# An antibody against methionine–tRNA ligase, one side chain at a time

A tryptophan lies among the charged side chains of a strand surface on bacterial methionine–tRNA ligase, the target of this antibody Fv. Arginines flank it, an acidic stretch runs to one side, and a pair of prolines and a methionine sit nearby. All structures and outcomes here are computed predictions, and none comes from a laboratory measurement.

Target sequence: MSEISFDDFLKVDIRVGKVVRAEPYPEARKPAIKMWIDFGDEIGERRTSAQITAHYDPMTLVGKQVMAVVNFPPRQIGKFMSEVLVLGLPDDKGEIVLIGPDGEVPTGGRMH

Starting antibody: VH: QITLKESGPTLVKPTQTLTLTCTVSGFSLTKMPIHWIRQPPGKALEWLGVIYTSDLKVYNAAFMSRLTITKDNSKNQVVLTMNNMDPVDTATYYCARTGLRINGFLYWGQGTLVTVSS VL: DIQMTQSPSSLSASVGDRVTITCKASQDVSRELAWYQQKPGKAPKLLIYDASNRATGVPDRFSGSGYGTDFTFTISSLQPEDIATYFCQQSYVVPYTFGQGTKLEIK

Co-folded model of the target and the binder:
């Protein structure tokens, strides 16, 4: 396993965001949920889609704090422009569980 | 105070290349994408393309063969280049930016009318 | 591309009237729909975003509603300064597309 520097780590801009809106995305190639996420006064609102329908639904996502990479170029997923990558881990059945802060923190905080 | 201002020639001959510069103030080009939009006289607005903070460019397919958008973050400038101009390209050209939490073009330049004629 | 079709193309009304303009998208745009006001010789001004949210400083008489393909813009009580062209715009997919506009005049 290659070692990295702290500067290498900082190249990936990971922020805490709060989900402000979510909608089903059944038209996606694999079932997904669209999210609009507030990342505070510096970044603002970003949108994304994620394949997280096993554990989540749009109603329970609103208000949840999530972690996302905010410095990827946008990608078009189906008709939808996905602007951030929300972070998650597979459980023992391979279904995604989202990463968030252990307690509530200010929205837009940068992980370090 | 956030401002955008388009500058460049107002008269271009057919087949020539148009170059317009959008100069921004009150924010950094490292933080917000800039869009180019035009309006032919008496007609609907046409979205031309966007340059993202990462320098990723997305163009309207109808124009992408003739269109280049570039920027210089240190000069606060975004440049539109459109080749092979035709009289149908006569329009007011705008640069525009969305709001931070507003999904709409909140900030517009004043626009510059570009006339393409002999 | 998603075509945005407005109705009516022009409209004449009296001060104090309720004015309604519709916008129909050729494909689903969720609520990614904005409304602009444009006066002659001026850049567009954003009034409504995400179908129903007023932009900062926009008077309460302006409102919007809709989802998917069918959207409505309303001026609850027309004022003399509201003479302009109004148009919708979708931002759901690129290229972003605009309606052809509705020219509003005072009788």
């Amino acid at each position: 396993m290659s070692e990295i520097s702290f500067d290498d780590f900082l190249k990936v801009d990971i922020r805490v965001g709060k989900v402000v809106r979510a909608e089903p995305y059944p038209e996606a190639r694999k079932p997904a949920i669209k999210m609009w996420i507030d990342f505070g006064d510096e970044i603002g609102e970003r949108r994304t889609s994620a394949q997280i329908t096993a554990h989540y639904d749009p109603m329970t996502l609103v208000g949840k704090q999530v972690m996302a990479v905010v410095n990827f170029p946008p990608r078009q997923i189906g008709k939808f422009m996905s602007e951030v990558l929300v972070l998650g881990l597979p459980d023992d059945k391979g279904e995604i569980v989202l990463i968030g802060p252990d307690g509530e923190v200010p929205t837009g905080g940068r992980m370090h | 105070q956030i401002t955008l201002k388009e500058s460049g020639p107002t008269l271009v001959k057919p087949t020539q290349t148009l170059t317009l510069t959008c100069t921004v103030s009150g924010f950094s080009l490292t933080k917000m994408p800039i869009h180019w939009i035009r309006q032919p006289p008496g007609k609907a607005l046409e979205w031309l393309g966007v340059i993202y903070t990462s320098d990723l460019k997305v163009y309207n397919a109808a124009f992408m063969s003739r269109l280049t958008i570039t920027k210089d973050n240190s000069k606060n400038q975004v440049v539109l280049t459109m080749n092979n101009m035709d009289p149908v390209d006569t329009a007011t050209y705008y640069c525009a930016r969305t709001g931070l939490r507003i999904n709409g073009f909140l900030y517009w330049g004043q626009g510059t009318l570009v006339t393409v004629s002999s | 591309d998603i075509q945005m079709t407005q109705s009516p193309s022009s409209l004449s009304a009296s001060v104090g009237d309720r004015v309604t303009i519709t916008c129909k998208a050729s494909q689903d745009v969720s609520r990614e729909l904005a409304w602009y006001q444009q006066k002659p010789g001026k850049a567009p001004k954003l009034l409504i975003y995400d179908a129903s949210n007023r932009a900062t400083g926009v008077p309460d008489r302006f409102s919007g509603s809709g989802y998917g393909t069918d959207f409505t813009f309303t001026i609850s009580s027309l004022q003399p300064e509201d003479i302009a062209t109004y148009f919708c715009q979708q931002s759901y997919v690129v290229p972003y597309t605009f309606g052809q506009g509705t020219k509003l005049e005072i009788k």

Each round makes one swap in the template, the best design so far. Antibody residues are labelled heavy or light and numbered sequentially along each chain.

## Charges in the CDR1 loops

Consider heavy K31N, which is predicted to worsen binding. Heavy Lys31 forms a salt bridge with Glu42 in the target's acidic loop. Asparagine is shorter and uncharged, so losing that pairing is a likely cause, though the variant cannot be placed reliably on the target. The template keeps lysine.

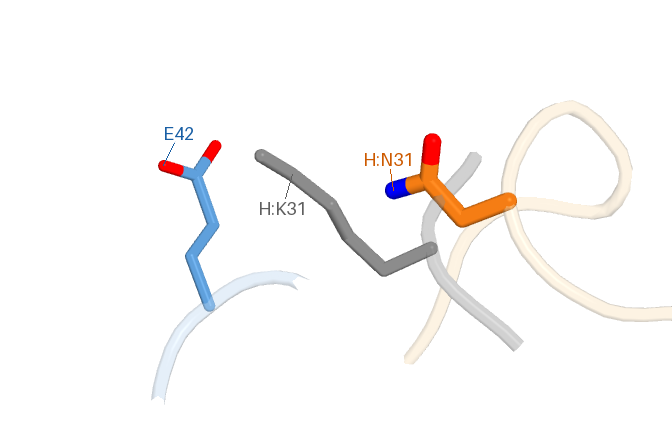
Heavy K31N beside target Glu42, with the old side chain gray, the new one orange and the target residue blue. Here and below, any dashes link polar atoms that lie close in one sampled model; the discussion ignores those that don't recur across predictions.

The light E32D variant is thought to be better able to bind the target. Light Glu32 forms salt bridges with target Arg21 and Arg47, and both hydrogen-bonds to and rests against target Trp36. Aspartate, one carbon shorter, keeps the bridges but leaves the tryptophan.

Light Tyr92 now lies against target Trp36 instead of Phe80 and hydrogen-bonds to target Glu23. Heavy Val58 meets target Met81, while heavy Leu56 loses target Pro73. The shorter acid may let its neighbours settle while still pairing the charges. Light Asp32 enters the template.

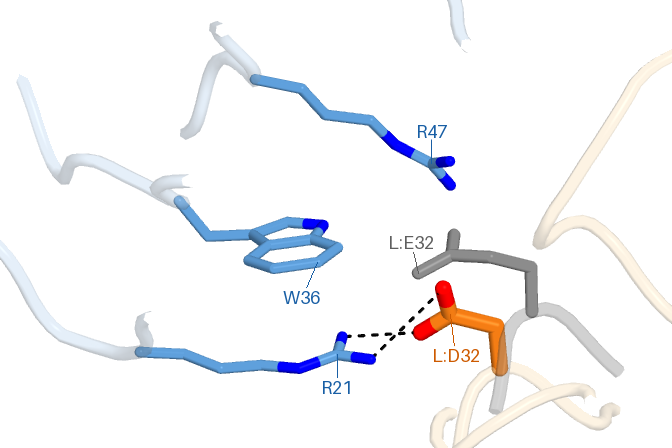
Light E32D with target Arg21, Trp36 and Arg47.

The expected effect of light D32R on affinity is strongly detrimental. A positive side chain replaces the acid that pairs with target Arg21 and Arg47, and no dependable bound arrangement emerges. Attraction presumably turns to repulsion, and aspartate stays.

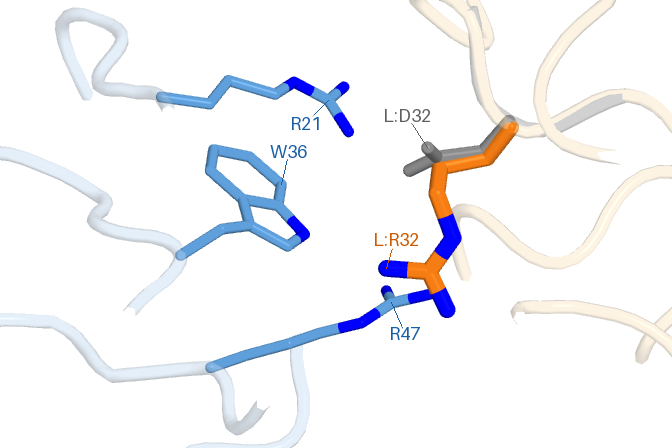
Light D32R laid onto the template's pose, near target Arg21, Trp36 and Arg47.

## Around target Lys79 and Met81

Following light V94F, the modelled complex is about equally stable. Light Val94, in CDR3, touches target Lys79 and shares a backbone hydrogen bond with it. Phenylalanine rests on target Met81 instead, while heavy Val58 loses that methionine and light Asp32 loses its bridge to target Arg47. The new packing may merely offset the losses, and the template retains valine.

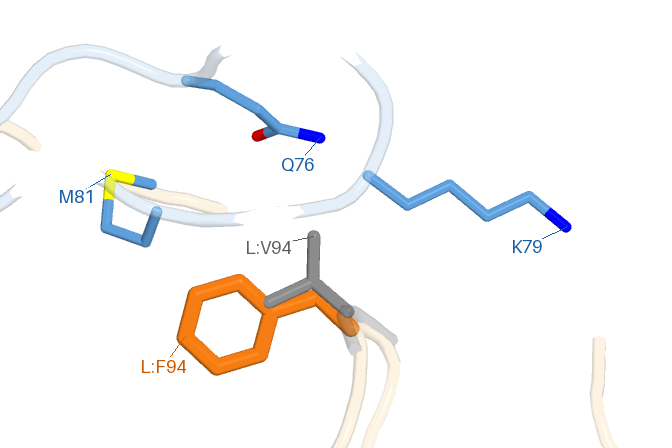
Light V94F with target Gln76, Lys79 and Met81.

In the calculations, heavy V58L appears to compromise binding. Either side chain at this CDR2 position reaches target Met81, but with leucine the backbone hydrogen bond between light Val94 and target Lys79 disappears. The extra bulk may nudge this part of the target out of register. The swap is dropped.

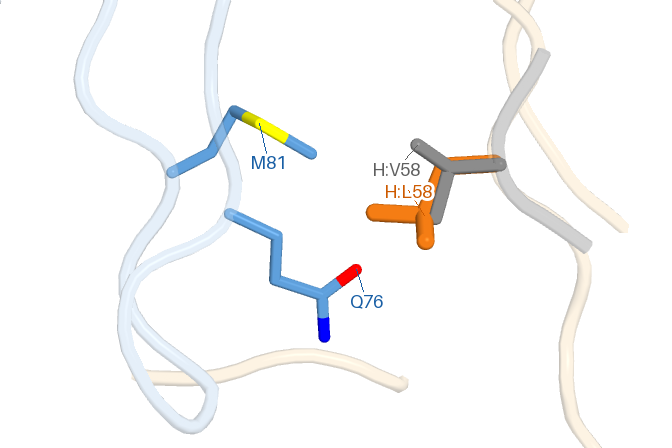
Heavy V58L with target Gln76 and Met81.

## Polar contacts of light CDR1 and heavy CDR3

With light S30R, predicted affinity for the target decreases. Light Ser30 hydrogen-bonds to target Arg21 and Glu23. Arginine lies along Glu23 and forms a salt bridge with it, but also brings positive charge close to target Lys34. Light Asp32 loses its bridge to target Arg47, although light Asp50 no longer crowds the like-charged target Glu45. A small hydroxyl seems better suited to this patch of mixed charges, and serine remains.

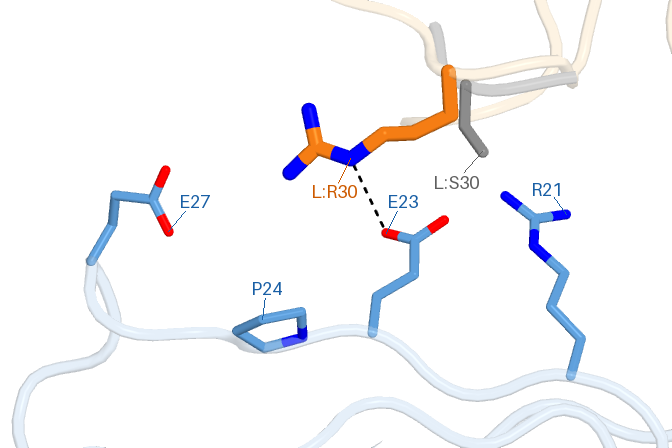
Light S30R with target Arg21, Glu23, Pro24 and Glu27.

Consider heavy R101G, which is computed to worsen binding greatly. Heavy Arg101 nestles against the target's acidic stretch, forming salt bridges with Asp38 and Asp41 and a hydrogen bond to the Gly40 backbone. Glycine has no side chain for this work and may also loosen the loop. The variant finds no convincing placement and is set aside.

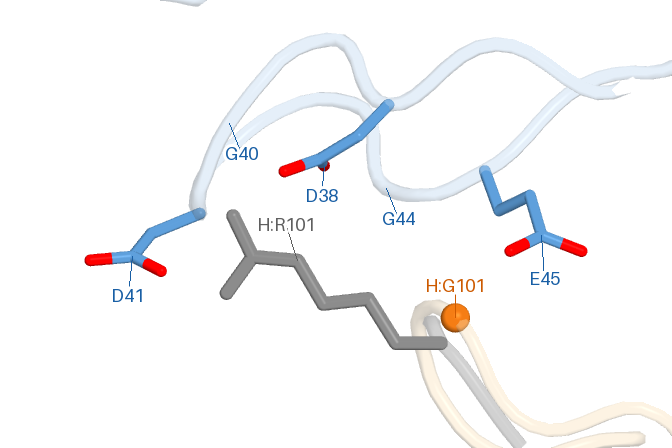
Heavy R101G laid onto the template's pose, near target Asp38, Gly40, Asp41, Gly44 and Glu45.

The light R31D variant is expected to be far less able to bind. Light Arg31 lies against target Arg21 despite their like charges, so an acid might look like a natural partner. Yet the aspartate variant has no reliable pose, and the contacts do not settle why. Arginines can stack their flat ends, and another acid beside light Asp32 may be unfavorable. The template keeps arginine.

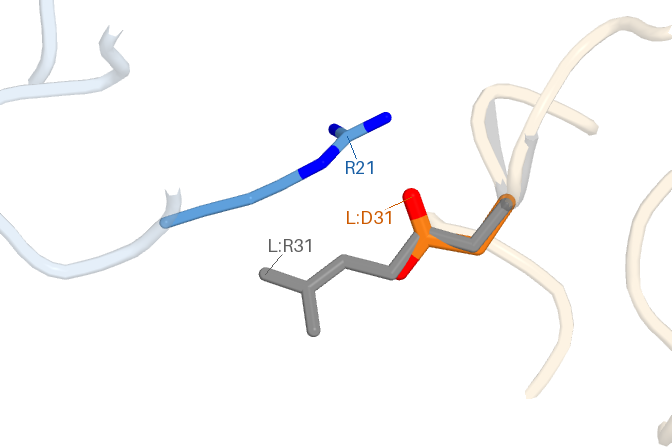
Light R31D laid onto the template's pose, beside target Arg21.

## Packing surfaces of heavy CDR3 and CDR2

The predicted effect of heavy L100S on affinity is detrimental. Heavy Leu100 covers target Gly44 and makes a backbone hydrogen bond with target Glu45. Serine preserves the bond but loses the packing, and a hydrogen bond gained between light Tyr67 and target Glu23 does not make up the difference. Glycine leaves the target's backbone exposed, which probably rewards a larger nonpolar neighbour. Leucine stays.

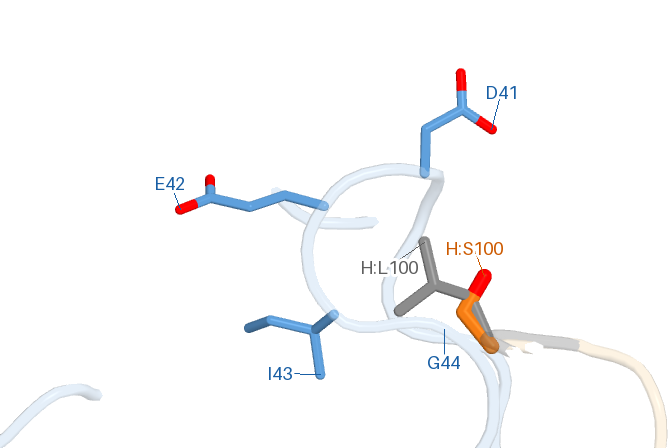
Heavy L100S with target Asp41, Glu42, Ile43 and Gly44.

Following heavy N103F, the complex is predicted to be more stable. Heavy Asn103 only grazes target Arg47, whereas phenylalanine fits against target Trp36, Glu45 and Arg47. The ring plausibly fills space lined by the tryptophan and the carbon stems of the charged residues. Heavy Arg101 also shifts its packing from target Gly40 and Asp41 to Glu45, and light Asp50 is no longer close to that glutamate. Heavy Phe103 joins the template.

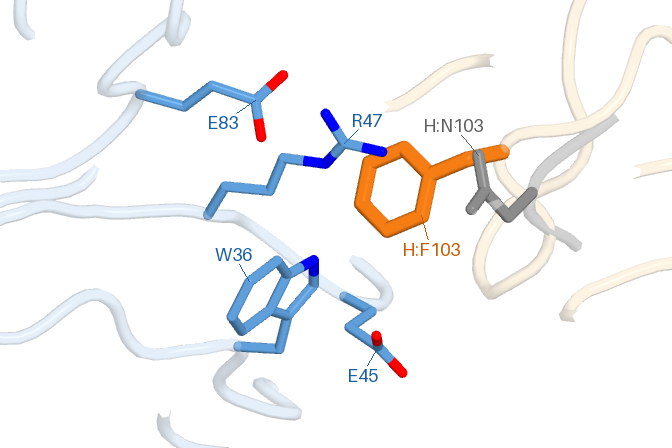
Heavy N103F with target Trp36, Glu45, Arg47 and Glu83.

As modelled, heavy L56Y appears to boost binding. In the current template, heavy Leu56 touches target Pro74, while tyrosine spans both Pro73 and Pro74. Aromatic faces pair well with proline rings, so the broader coverage is a likely explanation. Heavy Tyr56 is carried forward.

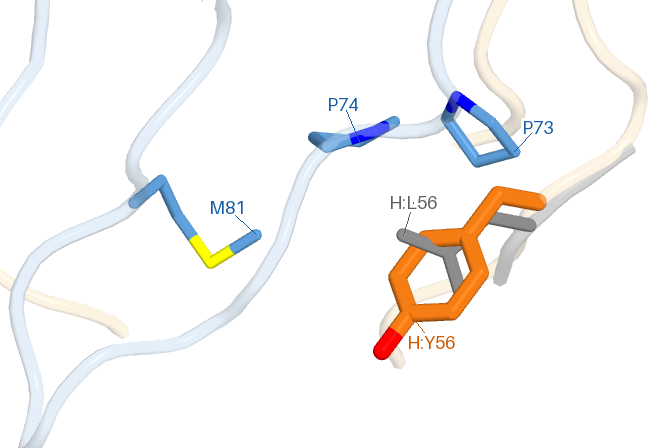
Heavy L56Y with target Pro73, Pro74 and Met81.

In the event of heavy F103A, affinity is expected to decrease. Alanine makes no lasting contact where the ring meets target Trp36, Glu45 and Arg47. Nearby, heavy Leu100 slips off target Asp41, and heavy Arg101 moves its packing from target Glu45 back to Gly40. This round suggests that the position needs bulk as well as nonpolar character. Phenylalanine is retained.

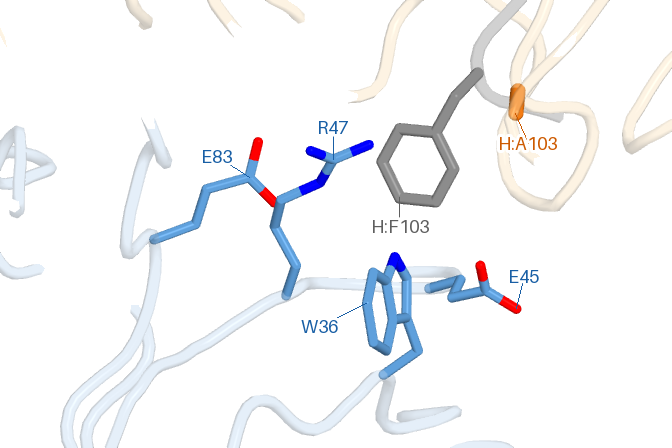
Heavy F103A with target Trp36, Glu45, Arg47 and Glu83.

## The light and heavy CDR3 loops

Consider light Y96L, which tends to worsen predicted binding. Light Tyr96 only brushes target Arg47 and Met81, and leucine has no steady contact with the target. Other losses appear at a distance: heavy Leu100 leaves target Asp41 and Ile43, and light Tyr92 stops resting on target Lys34. The ring of light Tyr96 may brace both loops, and it stays in the template.

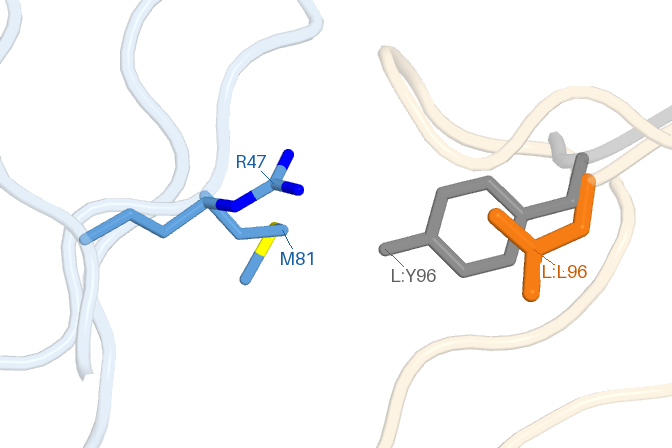
Light Y96L with target Arg47 and Met81.

The heavy R101H variant is predicted to be much less able to bind. Histidine still touches target Gly44, but lacks arginine's bridges to Asp38 and Asp41, its hydrogen bond to Gly40 and its contact with Glu45. Heavy Leu100 also loses target Asp41 and Ile43. Shorter and mostly neutral, histidine seems a poor match for these acids and is not adopted.

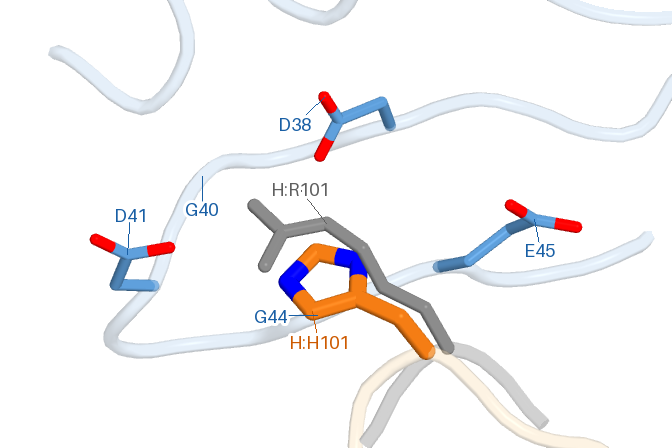
Heavy R101H with target Asp38, Gly40, Asp41, Gly44 and Glu45.

The computed effect of heavy R101T on affinity is severely detrimental. Threonine offers a hydroxyl but lacks the length and charge with which arginine engages target Asp38 and Asp41, and its binding geometry is uncertain. Together with glycine and histidine, it points to a need for a long, positive side chain. Arginine remains.

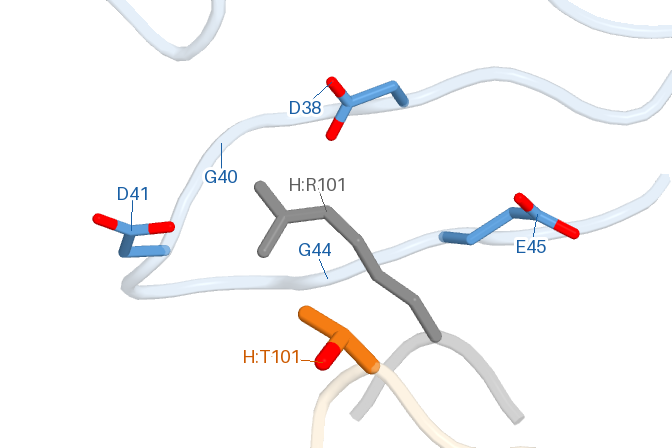
Heavy R101T laid onto the template's pose, near target Asp38, Gly40, Asp41, Gly44 and Glu45.

## The heavy CDR2 and CDR1 flank

Following heavy Y52V, the complex is expected to be far less stable. Heavy Tyr52 lies against target Pro74 and Met81. Valine is nonpolar but probably too short to span them, although the variant gives no trustworthy structure to confirm this. The template keeps tyrosine.

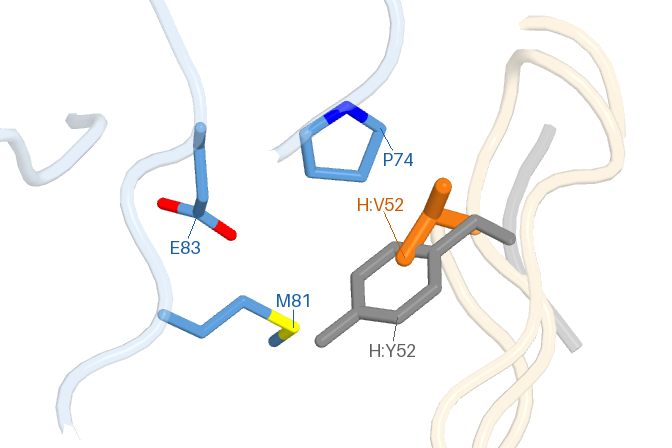
Heavy Y52V laid onto the template's pose, near target Pro74, Met81 and Glu83.

Modelled on the present template, heavy K31N again appears to compromise binding. This time a hydrogen bond involving the backbone links heavy Asn31 to target Arg46, but the salt bridge with target Glu42 is gone. Heavy Leu100 also loses its packing with target Ile43, as does light Tyr92 with target Lys34. The same result in two backgrounds suggests that the charge matters, and lysine stays.

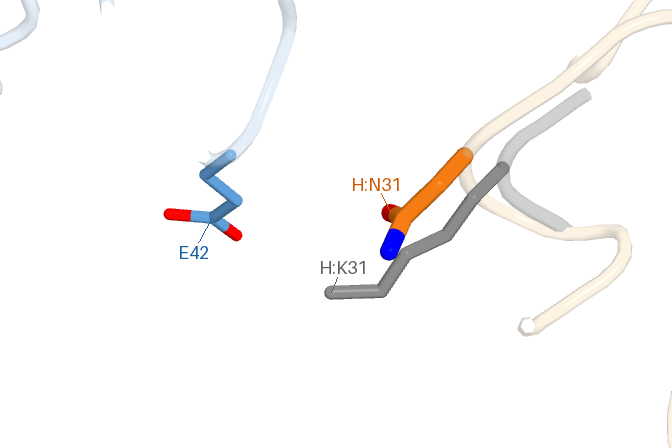
Heavy K31N with target Glu42.

## The whole interface

The best design carries light E32D, heavy N103F and heavy L56Y. Its predicted binding ranks far above that of the starting antibody, with moderate confidence in the modelled interface.

Final antibody: VH: QITLKESGPTLVKPTQTLTLTCTVSGFSLTKMPIHWIRQPPGKALEWLGVIYTSDYKVYNAAFMSRLTITKDNSKNQVVLTMNNMDPVDTATYYCARTGLRIFGFLYWGQGTLVTVSS VL: DIQMTQSPSSLSASVGDRVTITCKASQDVSRDLAWYQQKPGKAPKLLIYDASNRATGVPDRFSGSGYGTDFTFTISSLQPEDIATYFCQQSYVVPYTFGQGTKLEIK

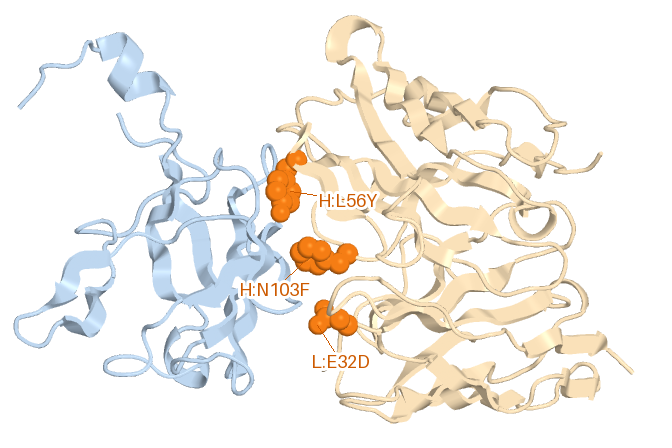
The final complex, with the target pale blue, the antibody pale orange and the side chains that differ from the start as orange spheres.

Around target Trp36, the predictions favor an aromatic ring at heavy 103 and a short acid at light 32 to pair with target Arg21 and Arg47. Along the target's acidic stretch, they favor long positive side chains, heavy Arg101 for Asp38 and Asp41 and heavy Lys31 for Glu42, with nonpolar heavy Leu100 covering the backbone. The target's Pro73, Pro74 and Met81 patch is best served by the rings of heavy Tyr52 and Tyr56 beside a compact heavy Val58.

The predictions also favor keeping light Ser30 small, and retaining light Arg31 and Tyr96, whose value is hard to see from their direct contacts. They argue against reversing the charge at light 31 or 32, replacing heavy Arg101, shrinking the side chains at heavy 52, 100 or 103, and adding bulk that costs a neighbour its salt bridge or backbone hydrogen bond.